# Side-chain chemistry at an antibody interface with a DUF86 protein

A surface that mixes hydrophobic and charged side chains poses a double problem: a binder must shield the nonpolar groups from water without burying charges that have no partner. The largely helical site considered here, on a DUF86 domain-containing protein from Aquirufa, is such a surface, and the binder is an antibody Fv. All structures and outcomes below come from computation, not from measurement.

Target sequence: MKTSTPSSKERIEHILLAINKIQQYTADHTLQTFLNDPKTVEACLFNFTIIGEASLLIDKSLLEKIEYPWYKVKAFRNFILHEYHAIKMDVIWDTTVVVIPELKLVILALKSL

Starting design: VH: EVKLEESGGGLVQPGGSMKLSCAASGFPFEILRMDWVRQSPEKGLEWVAEIHLFTRSGAIHYAESVKGRFTVSRDDSKSSVYLQMNSLRAEDTGIYYCSGNKFQYWGQGTLVTVSA VL: QVVLTQSPGIMSASPGEKVTITCSASSSVDSMYWFQQKPGTSPKLWIYSTSNLESGVPARFRGSGSGTSYSLTISRMEAEDAATYYCQQNYNYPRTFGGGTKLEIK

Predicted complex (target, then binder):
Amino acid sequence: MKTSTPSSKERIEHILLAINKIQQYTADHTLQTFLNDPKTVEACLFNFTIIGEASLLIDKSLLEKIEYPWYKVKAFRNFILHEYHAIKMDVIWDTTVVVIPELKLVILALKSL
Amino acid sequence: EVKLEESGGGLVQPGGSMKLSCAASGFPFEILRMDWVRQSPEKGLEWVAEIHLFTRSGAIHYAESVKGRFTVSRDDSKSSVYLQMNSLRAEDTGIYYCSGNKFQYWGQGTLVTVSA
Amino acid sequence: QVVLTQSPGIMSASPGEKVTITCSASSSVDSMYWFQQKPGTSPKLWIYSTSNLESGVPARFRGSGSGTSYSLTISRMEAEDAATYYCQQNYNYPRTFGGGTKLEIK
């Protein structure tokens, strides 16, 4: 059985799915309940790595059509994978509530191209 | 080892301008939120400005007392944050700290004195 | 803006004494951050997200609270704990600090 490599459009859908999962998992949380729910924290971290990995594999020509610091998305994924023990979970909460909504708009714009 | 080092402080007359720099090393600067905080005997610790890591929406925020006069910026290639201060007033006098990652890291501060 | 009011402004404690410093917010916040500052030095993050001790902070420190009421507690005062302690909120803009509590050793 062969598997095909996902296209850039399919990877955009993977990113949107990961964003939606992060938002769903945190919708009824406060910072305090989030920090006391390690399963949810870890599920969010995993979905952040999916976002970073999928963004690395989208055609550069497509990513360049939207001005966004994609190198930071890669850097965040690398930090999670290699040094997540150094990341404070309240910073992950900030990323969820501040950054994810902005990234979602960027990814939706990318999808519409 | 994480280091933050502010520079550029000194004496300046009211109405003058000054640019502060903060050089960072020992951490992944490009994914960290950076803030400027000042301290004076009269007002204690006072948040001044903040610049976020993912900033298409430009999550740059200022204290009301400095809006329109101060501009924060960052240069990830130099691991540096800057604070351009214009139209300085006596009440801007204080020690200016740069701080990183939700106030986890602090520099040693640079003194800004606004006096005739 | 969220005004943080610390109490007391100044206090003294003998070695071994329990110390409690309070921080009252003018409106609800999701967490509180605490900083220790000694004369001539920068503030140091001491307690983050209400109850988590920063690396290197002695276990005798504890943070607690919710909503508008937060506290920092030292179970048994030691001489090295003499410092000024600030609370700080990251929930709303502008970010705000409390006025500080100067803790002295008797």
């Amino acid at each position: 059985m062969k598997t095909s490599t996902p296209s850039s459009k399919e990877r955009i859908e993977h990113i949107l799915l990961a964003i939606n999962k992060i938002q769903q998992y945190t919708a009824d949380h406060t910072l305090q309940t989030f920090l006391n729910d390690p399963k949810t924290v870890e599920a969010c971290l995993f979905n952040f790595t999916i976002i970073g990995e999928a963004s690395l594999l989208i055609d550069k020509s497509l990513l360049e059509k939207i001005e966004y610091p994609w190198y930071k998305v890669k850097a965040f994924r690398n930090f999670i994978l290699h040094e997540y023990h150094a990341i404070k979970m309240d910073v992950i909460w900030d990323t969820t509530v501040v950054v994810i909504p902005e990234l979602k708009l960027v990814i939706l714009a990318l999808k519409s191209l | 080892e994480v280091k933050l080092e502010e520079s550029g402080g000194g004496l300046v007359q009211p109405g003058g301008s000054m640019k502060l720099s903060c050089a960072a090393s020992g951490f992944p600067f490009e994914i960290l939120r950076m803030d400027w905080v000042r301290q004076s005997p009269e007002k204690g610790l006072e948040w001044v400005a903040e610049i976020h890591l993912f900033t298409r929406s430009g999550a740059i925020h200022y204290a009301e007392s400095v809006k329109g006069r101060f501009t924060v910026s960052r240069d990830d290639s130099k691991s540096s944050v800057y604070l351009q201060m214009n139209s300085l007033r006596a009440e801007d006098t204080g020690i200016y700290y740069c701080s990183g990652n939700k106030f986890q890291y602090w520099g040693q501060g640079t003194l800004v004195t606004v006096s005739a | 803006q969220v005004v943080l009011t610390q109490s007391p402004g100044i206090m003294s404690a003998s070695p071994g004494e329990k110390v409690t410093i309070t921080c009252s917010a003018s409106s609800s916040v999701d967490s509180m951050y605490w900083f220790q500052q000694k004369p001539g030095t920068s503030p140091k993050l001491w307690i983050y997200s209400t109850s988590n001790l920063e690396s290197g902070v002695p276990a005798r420190f504890r943070g607690s609270g919710s909503g508008t009421s937060y506290s920092l507690t030292i179970s048994r005062m030691e001489a090295e704990d003499a410092a000024t302690y600030y609370c700080q909120q990251n929930y709303n803009y502008p970010r705000t600090f409390g006025g500080g509590t100067k803790l002295e050793i008797k």

Numbering is sequential along each chain. Binder residues are marked heavy or light, and all others belong to the target. Each round applies replacements to the reference, the best design so far, and is judged against it.

## Round 1: heavy N101K

Heavy Asn101, in CDR-H3, becomes a positively charged lysine. Its original contacts are unknown, because the starting design cannot be placed reliably on the target. As modeled, the replacement appears to impair binding. The variant's placement is also uncertain, and the starting design remains the reference.

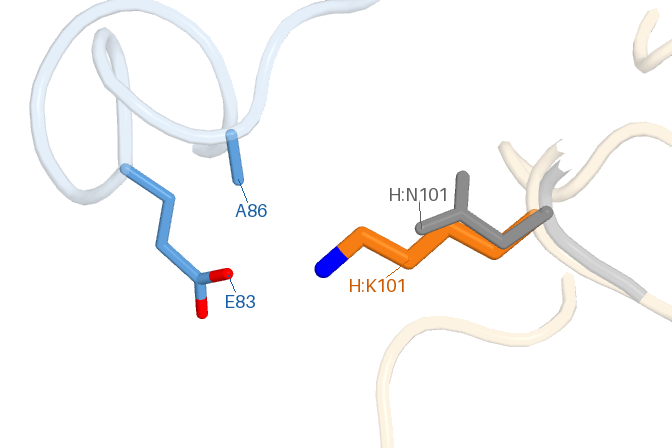
Heavy N101K near Glu83 and Ala86, with the old binder overlaid on the new pose, the old side chain in gray, the new in orange and target residues in blue. The close-ups each come from a single predicted structure, whose polar contacts are dashed; the discussion ignores those that don't recur across predictions.

## Round 2: heavy F54V and light Y33V

Valine replaces heavy Phe54 in CDR-H2 and light Tyr33 in CDR-L1. With both changes, the binder is expected to bind less tightly. Lost aromatic surface may matter, but no dependable structure supports that inference.

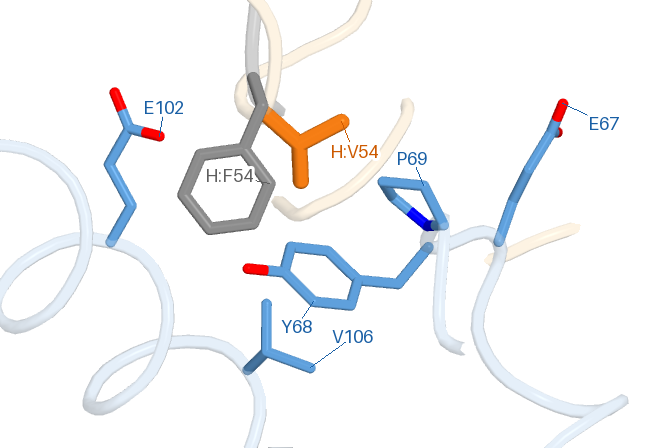
Heavy F54V, overlaid near Glu67, Tyr68, Pro69, Glu102 and Val106.

## Round 3: heavy F54K

Heavy Phe54 now exchanges its ring for a flexible, charged lysine. Relative to the reference, this makes the predicted interaction weaker. The position may prefer a nonpolar group, although the binding geometry is unresolved.

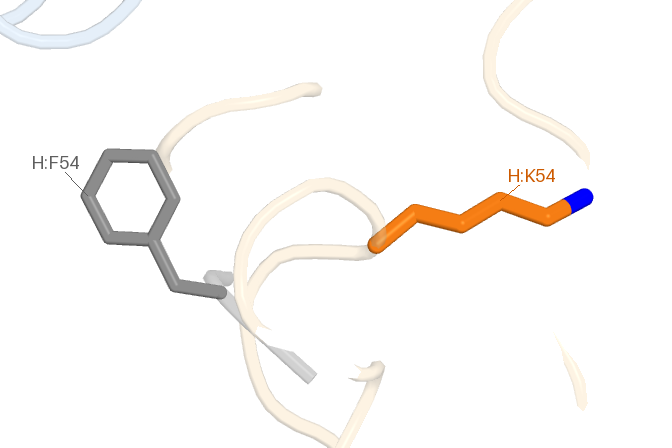
Heavy F54K in overlay, with no target residue near enough to draw.

## Round 4: heavy F54L and light D30E

Heavy Phe54 becomes leucine, and light Asp30 in CDR-L1 lengthens to glutamate. This binder is predicted to underperform the reference. Both replacements are conservative, and without trustworthy contacts neither can be singled out.

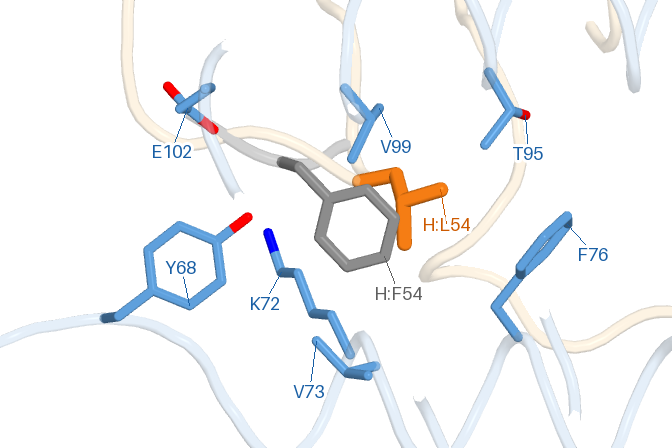
Heavy F54L among target residues including Tyr68, Lys72, Val73, Phe76 and Val99.

## Round 5: heavy E30Q

Glutamine removes the charge of heavy Glu30 in CDR-H1 while preserving its shape. In the model, this appears to impair binding. The complex is too poorly defined to show why.

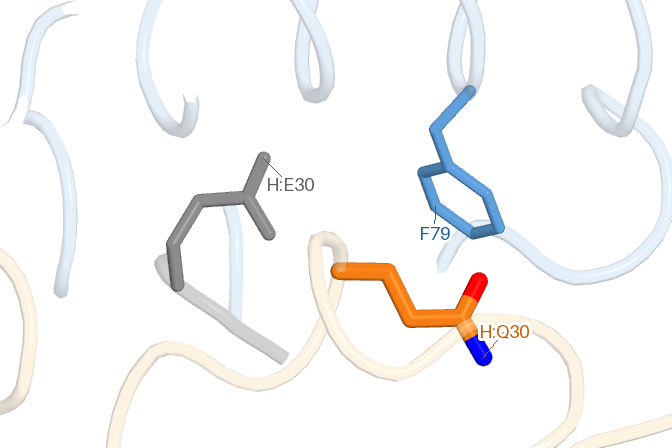
Heavy E30Q, overlaid near Phe79.

## Round 6: heavy S57H

Heavy Ser57 in CDR-H2 trades its hydroxyl for a bulkier imidazole. With histidine here, the binder is expected to bind less tightly. No reliable contacts account for the loss.

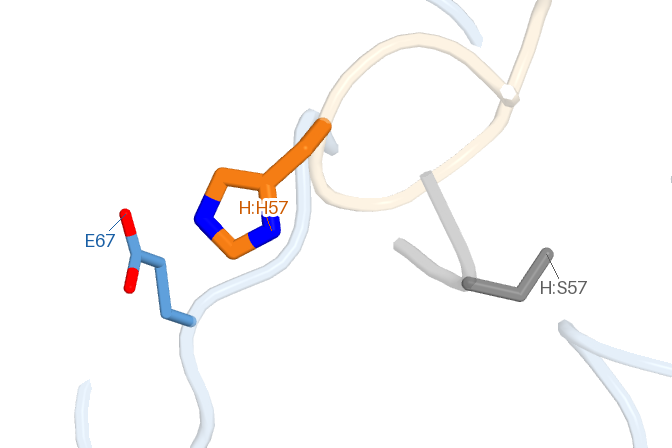
Heavy S57H, overlaid near Glu67.

## Round 7: heavy N101I

Heavy Asn101 becomes a branched, nonpolar isoleucine. The computed interaction is weaker than that of the reference. Since lysine also fares worse, a small polar residue may suit this loop, though its orientation toward the target is unknown.

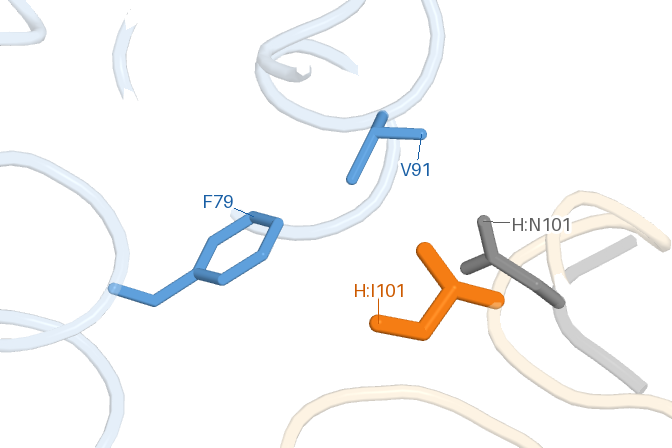
Heavy N101I near Phe79 and Val91.

## Round 8: heavy K102R and light D30K

Arginine retains the charge of heavy Lys102 in CDR-H3, while lysine reverses that of light Asp30. The resulting binder underperforms the reference in the prediction. Its docking is uncertain, and the two effects cannot be separated.

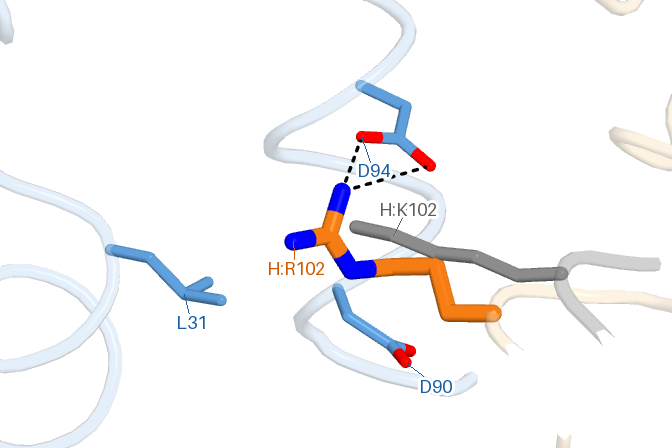
Heavy K102R near Leu31, Asp90 and Asp94.

## Round 9: heavy S57L and light Y48K

Heavy Ser57 becomes leucine, and light Tyr48, in the framework, becomes lysine. Modeled together, they appear to impair binding. No credible arrangement explains this, and the starting design is still the reference.

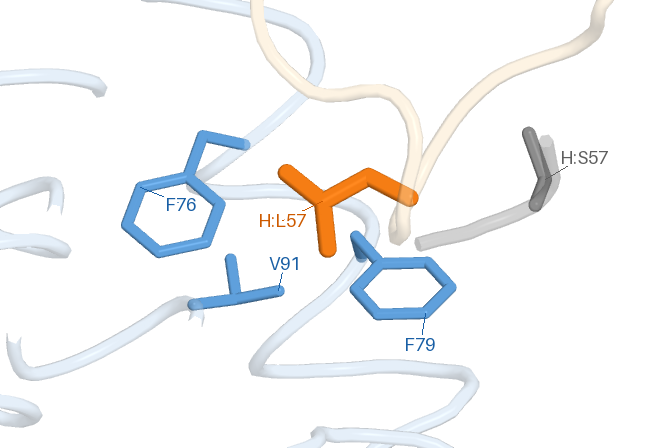
Heavy S57L, overlaid near Phe76, Phe79 and Val91.

## Round 10: heavy H52Y and F54M

In CDR-H2, heavy His52 becomes tyrosine and heavy Phe54 becomes methionine. With this pair, the binder is expected to bind far more tightly, and it becomes the reference.

The complex now has a well-defined geometry. Heavy Tyr52 hydrogen-bonds to Asp94 and lies against it and Val98. Heavy Met54 nestles among Lys72, Val73, Phe76 and Val99 and makes a backbone hydrogen bond to Tyr68. Unbranched, flexible and nonpolar, methionine plausibly conforms to this patch, while tyrosine can serve both a carboxylate and its hydrophobic neighbor. The credit belongs to the pair, since neither is tested alone.

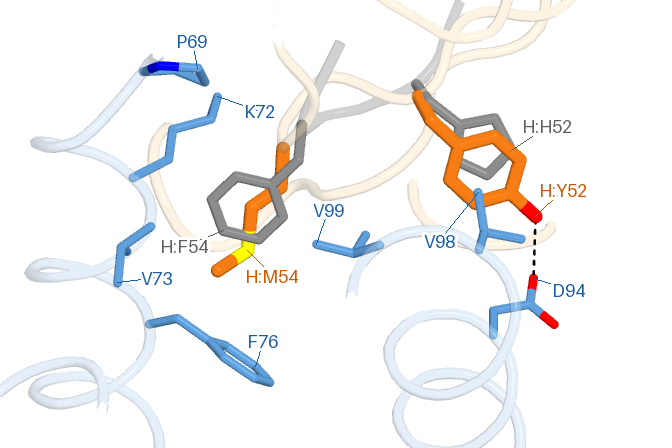
Heavy H52Y and F54M with target residues including Lys72, Val73, Phe76, Asp94, Val98 and Val99.

## Round 11: heavy T55I and R56Q

In CDR-H2, isoleucine replaces heavy Thr55, which rests on Val99 and Glu102. Glutamine replaces heavy Arg56, which contacts Tyr68, hydrogen-bonds to the Glu67 backbone and has a backbone hydrogen bond to Glu102. Relative to the reference, these changes weaken the predicted interaction.

Heavy Ile55 only grazes Glu102, and heavy Gln56 keeps just the Tyr68 contact. Lost hydrogen bonds and looser packing are likely causes, although CDR-H1 contacts also shift and heavy Arg74 approaches the like-charged Lys72.

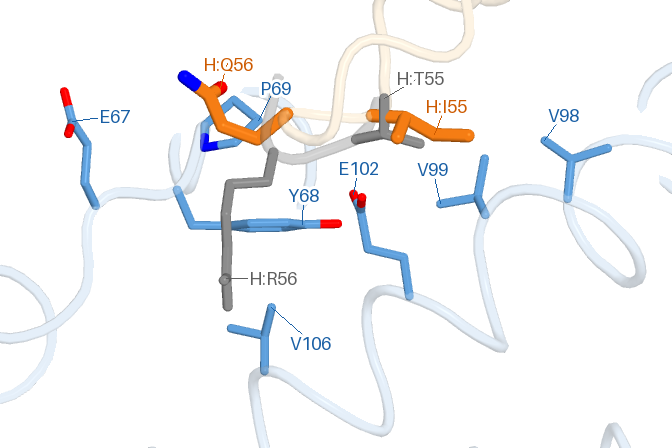
Heavy T55I and R56Q with target residues including Glu67, Tyr68, Val99 and Glu102.

## Round 12: heavy P28R, E30P and I31V

In CDR-H1, heavy Pro28 brushes Lys72, heavy Glu30 lies against Phe79, and heavy Ile31 makes a backbone hydrogen bond to Lys72. They become arginine, proline and valine, respectively. This binder is predicted to roughly match the reference, which is retained.

Heavy Arg28 forms a salt bridge with Glu83, as does heavy Asp76 with Lys72. Heavy Pro30 meets Lys72, Ala75 and Phe76, while heavy Val31 has no persistent partner. Gains and losses may cancel, and exposed salt bridges often contribute little because water competes for both charges.

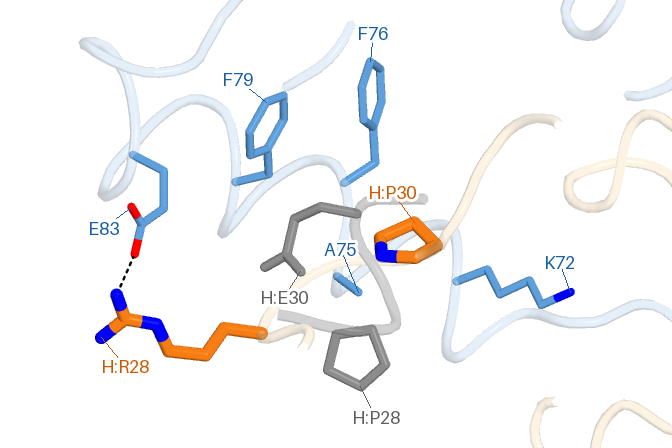
Heavy P28R and E30P with Lys72, Ala75, Phe76, Phe79 and Glu83.

## Round 13: heavy K102L

Leucine replaces heavy Lys102, which forms salt bridges with Asp90 and Asp94 and hydrogen-bonds to the Asp90 backbone. As modeled, this appears to leave binding essentially unaffected, and the reference stands.

Heavy Leu102 lies against Asp90, Val91 and Asp94, and CDR-H1 contacts rearrange. Nonpolar packing, together with no longer having to desolvate a lysine, may offset the lost charge pairing.

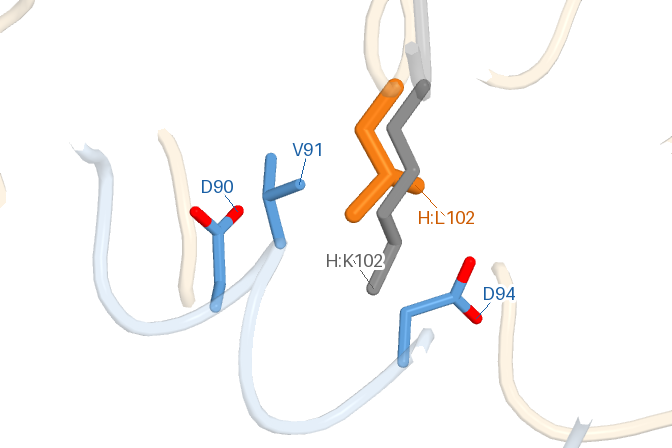
Heavy K102L with Asp90, Val91 and Asp94.

## Round 14: heavy F29S

Heavy Phe29 in CDR-H1, which leans on Tyr71 and Ala75, shrinks to serine. With this replacement, the binder is expected to bind more tightly, and it becomes the reference.

Heavy Ser29 gives up that packing and makes a backbone hydrogen bond to Lys72. Removing the ring may let the loop settle more favorably, even though heavy Glu30 now sits near the similarly charged Glu83.

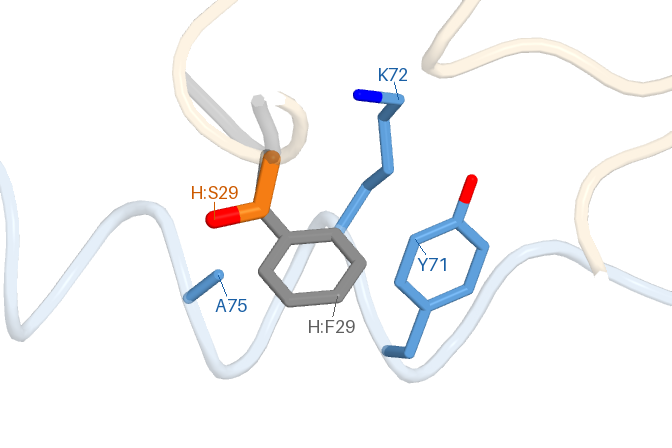
Heavy F29S with Tyr71, Lys72 and Ala75.

## Round 15: heavy I31V and light S31Y

Valine replaces heavy Ile31, with its backbone hydrogen bond to Lys72, and tyrosine replaces light Ser31, a CDR-L1 residue that skims Leu31 and Gln32. Relative to the reference, the pair makes the predicted interaction far weaker.

Light Tyr31 rests on Leu31, but heavy Val31 scarcely reaches Lys72. Heavy Pro28 also loses its backbone hydrogen bond to Lys72, and heavy Lys102 its salt bridge with Asp90. The bulky tyrosine may displace the binder, since the valine is tolerated in round 12, but neither replacement is isolated.

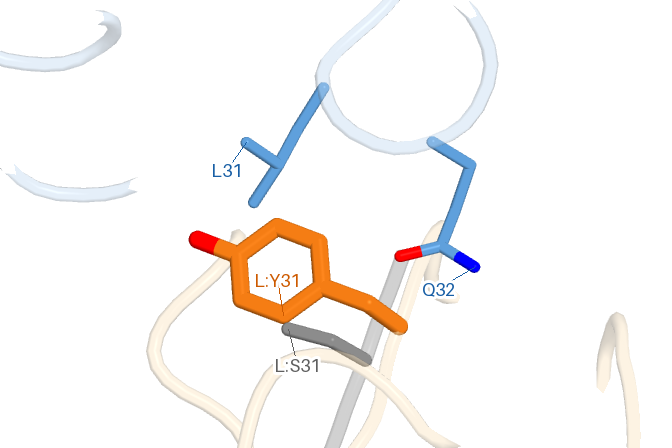
Light S31Y with Leu31 and Gln32.

## Round 16: heavy S29Y, heavy R56F and light D30N

Heavy Ser29, heavy Arg56 and light Asp30 make backbone hydrogen bonds to Lys72, Glu102 and Gln32, respectively. They become tyrosine, phenylalanine and asparagine. This binder is predicted to underperform the reference by a wide margin.

Heavy Tyr29 contacts Tyr71 and Ala75, heavy Phe56 lies along Glu67, Tyr68 and Pro69, and light Asn30 stays against Leu31. The original hydrogen bonds disappear, although heavy Ser57 gains one to Glu102. Added aromatic packing apparently cannot repay these losses, but each replacement's share is unknown.

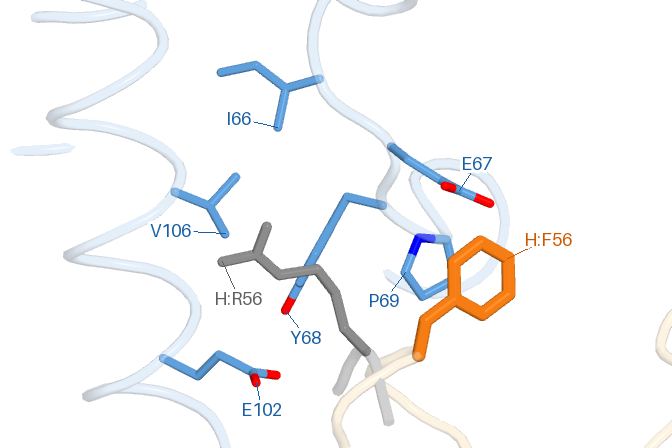
Heavy R56F with target residues including Glu67, Tyr68, Pro69 and Glu102.

## Round 17: heavy P28S

Heavy Pro28, which has a backbone hydrogen bond to Lys72, becomes serine. The modeled binding appears about the same, so the reference is kept. Heavy Ser28 preserves the bond, suggesting that the main chain matters more here than the side chain.

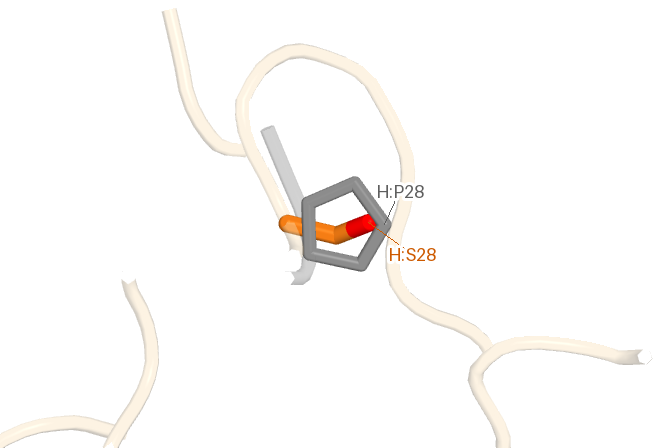
Heavy P28S, with no target residue near enough to draw.

## Round 18: heavy E30G, L32F and K102L

Glycine replaces heavy Glu30, which touches Phe79 and lies near Glu83. Phenylalanine replaces heavy Leu32, a CDR-H1 contact of Phe76, and leucine replaces heavy Lys102, the partner of Asp90 and Asp94. With these replacements, the binder is expected to bind more tightly, and it becomes the reference.

Heavy Phe32 spreads across Lys72, Ala75, Phe76 and Phe79. Heavy Gly30 makes no lasting contact, heavy Phe27 now meets Glu83, and heavy Leu102 covers Asp90, Val91 and Asp94. Because heavy K102L alone is neutral in round 13, broader aromatic packing and relief of charge repulsion are the likelier explanations, though they cannot be separated.

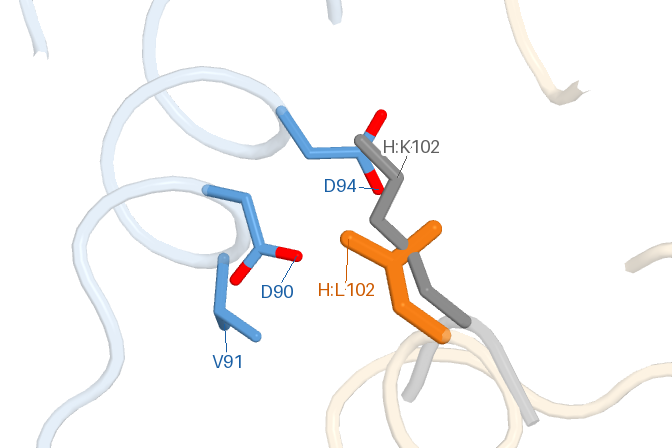
Heavy K102L beside Asp90, Val91 and Asp94.

## The final design and what the target asks of a binder

The best design overall is that of round 18, which carries heavy F29S, E30G, L32F, H52Y, F54M and K102L and is predicted to bind far better than the starting design.

Final design: VH: EVKLEESGGGLVQPGGSMKLSCAASGFPSGIFRMDWVRQSPEKGLEWVAEIYLMTRSGAIHYAESVKGRFTVSRDDSKSSVYLQMNSLRAEDTGIYYCSGNLFQYWGQGTLVTVSA VL: QVVLTQSPGIMSASPGEKVTITCSASSSVDSMYWFQQKPGTSPKLWIYSTSNLESGVPARFRGSGSGTSYSLTISRMEAEDAATYYCQQNYNYPRTFGGGTKLEIK

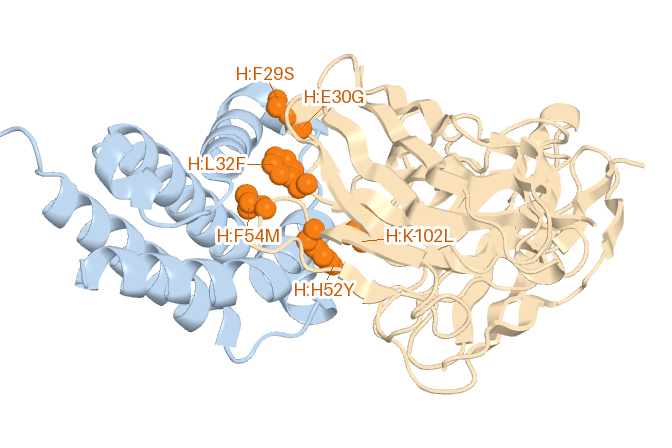
The whole final complex, with the target in pale blue, the binder in pale orange and side chains that differ from the start as orange spheres.

The predictions favor covering the nonpolar patch around Val73, Phe76, Phe79 and Val99 with a flexible methionine at heavy 54 and an aromatic ring at heavy 32, alongside a tyrosine at heavy 52 that hydrogen-bonds to Asp94. Each is supported only in combination. They also favor small, uncharged residues at heavy 29 and 30, with direct evidence for serine at heavy 29. Heavy 28 accepts proline or serine, and heavy 102 lysine or leucine.

Polar partners surround this core in the model. Heavy Arg33 pairs with Asp94 and light Glu54 with Lys88, while light Tyr33 and light Ser49 hydrogen-bond to Asp90. Heavy Ile31, heavy Arg56 and light Asp30 supply backbone hydrogen bonds that appear worth preserving.

Although much of the evidence comes from combined replacements, the predictions argue against large rings at heavy 29 or light 31, an acidic side chain beside Glu83, and disturbing heavy Thr55 and heavy Arg56. They favor hydrophobic bulk where it meets the nonpolar patch and leaves the neighboring loops able to hydrogen-bond to the target.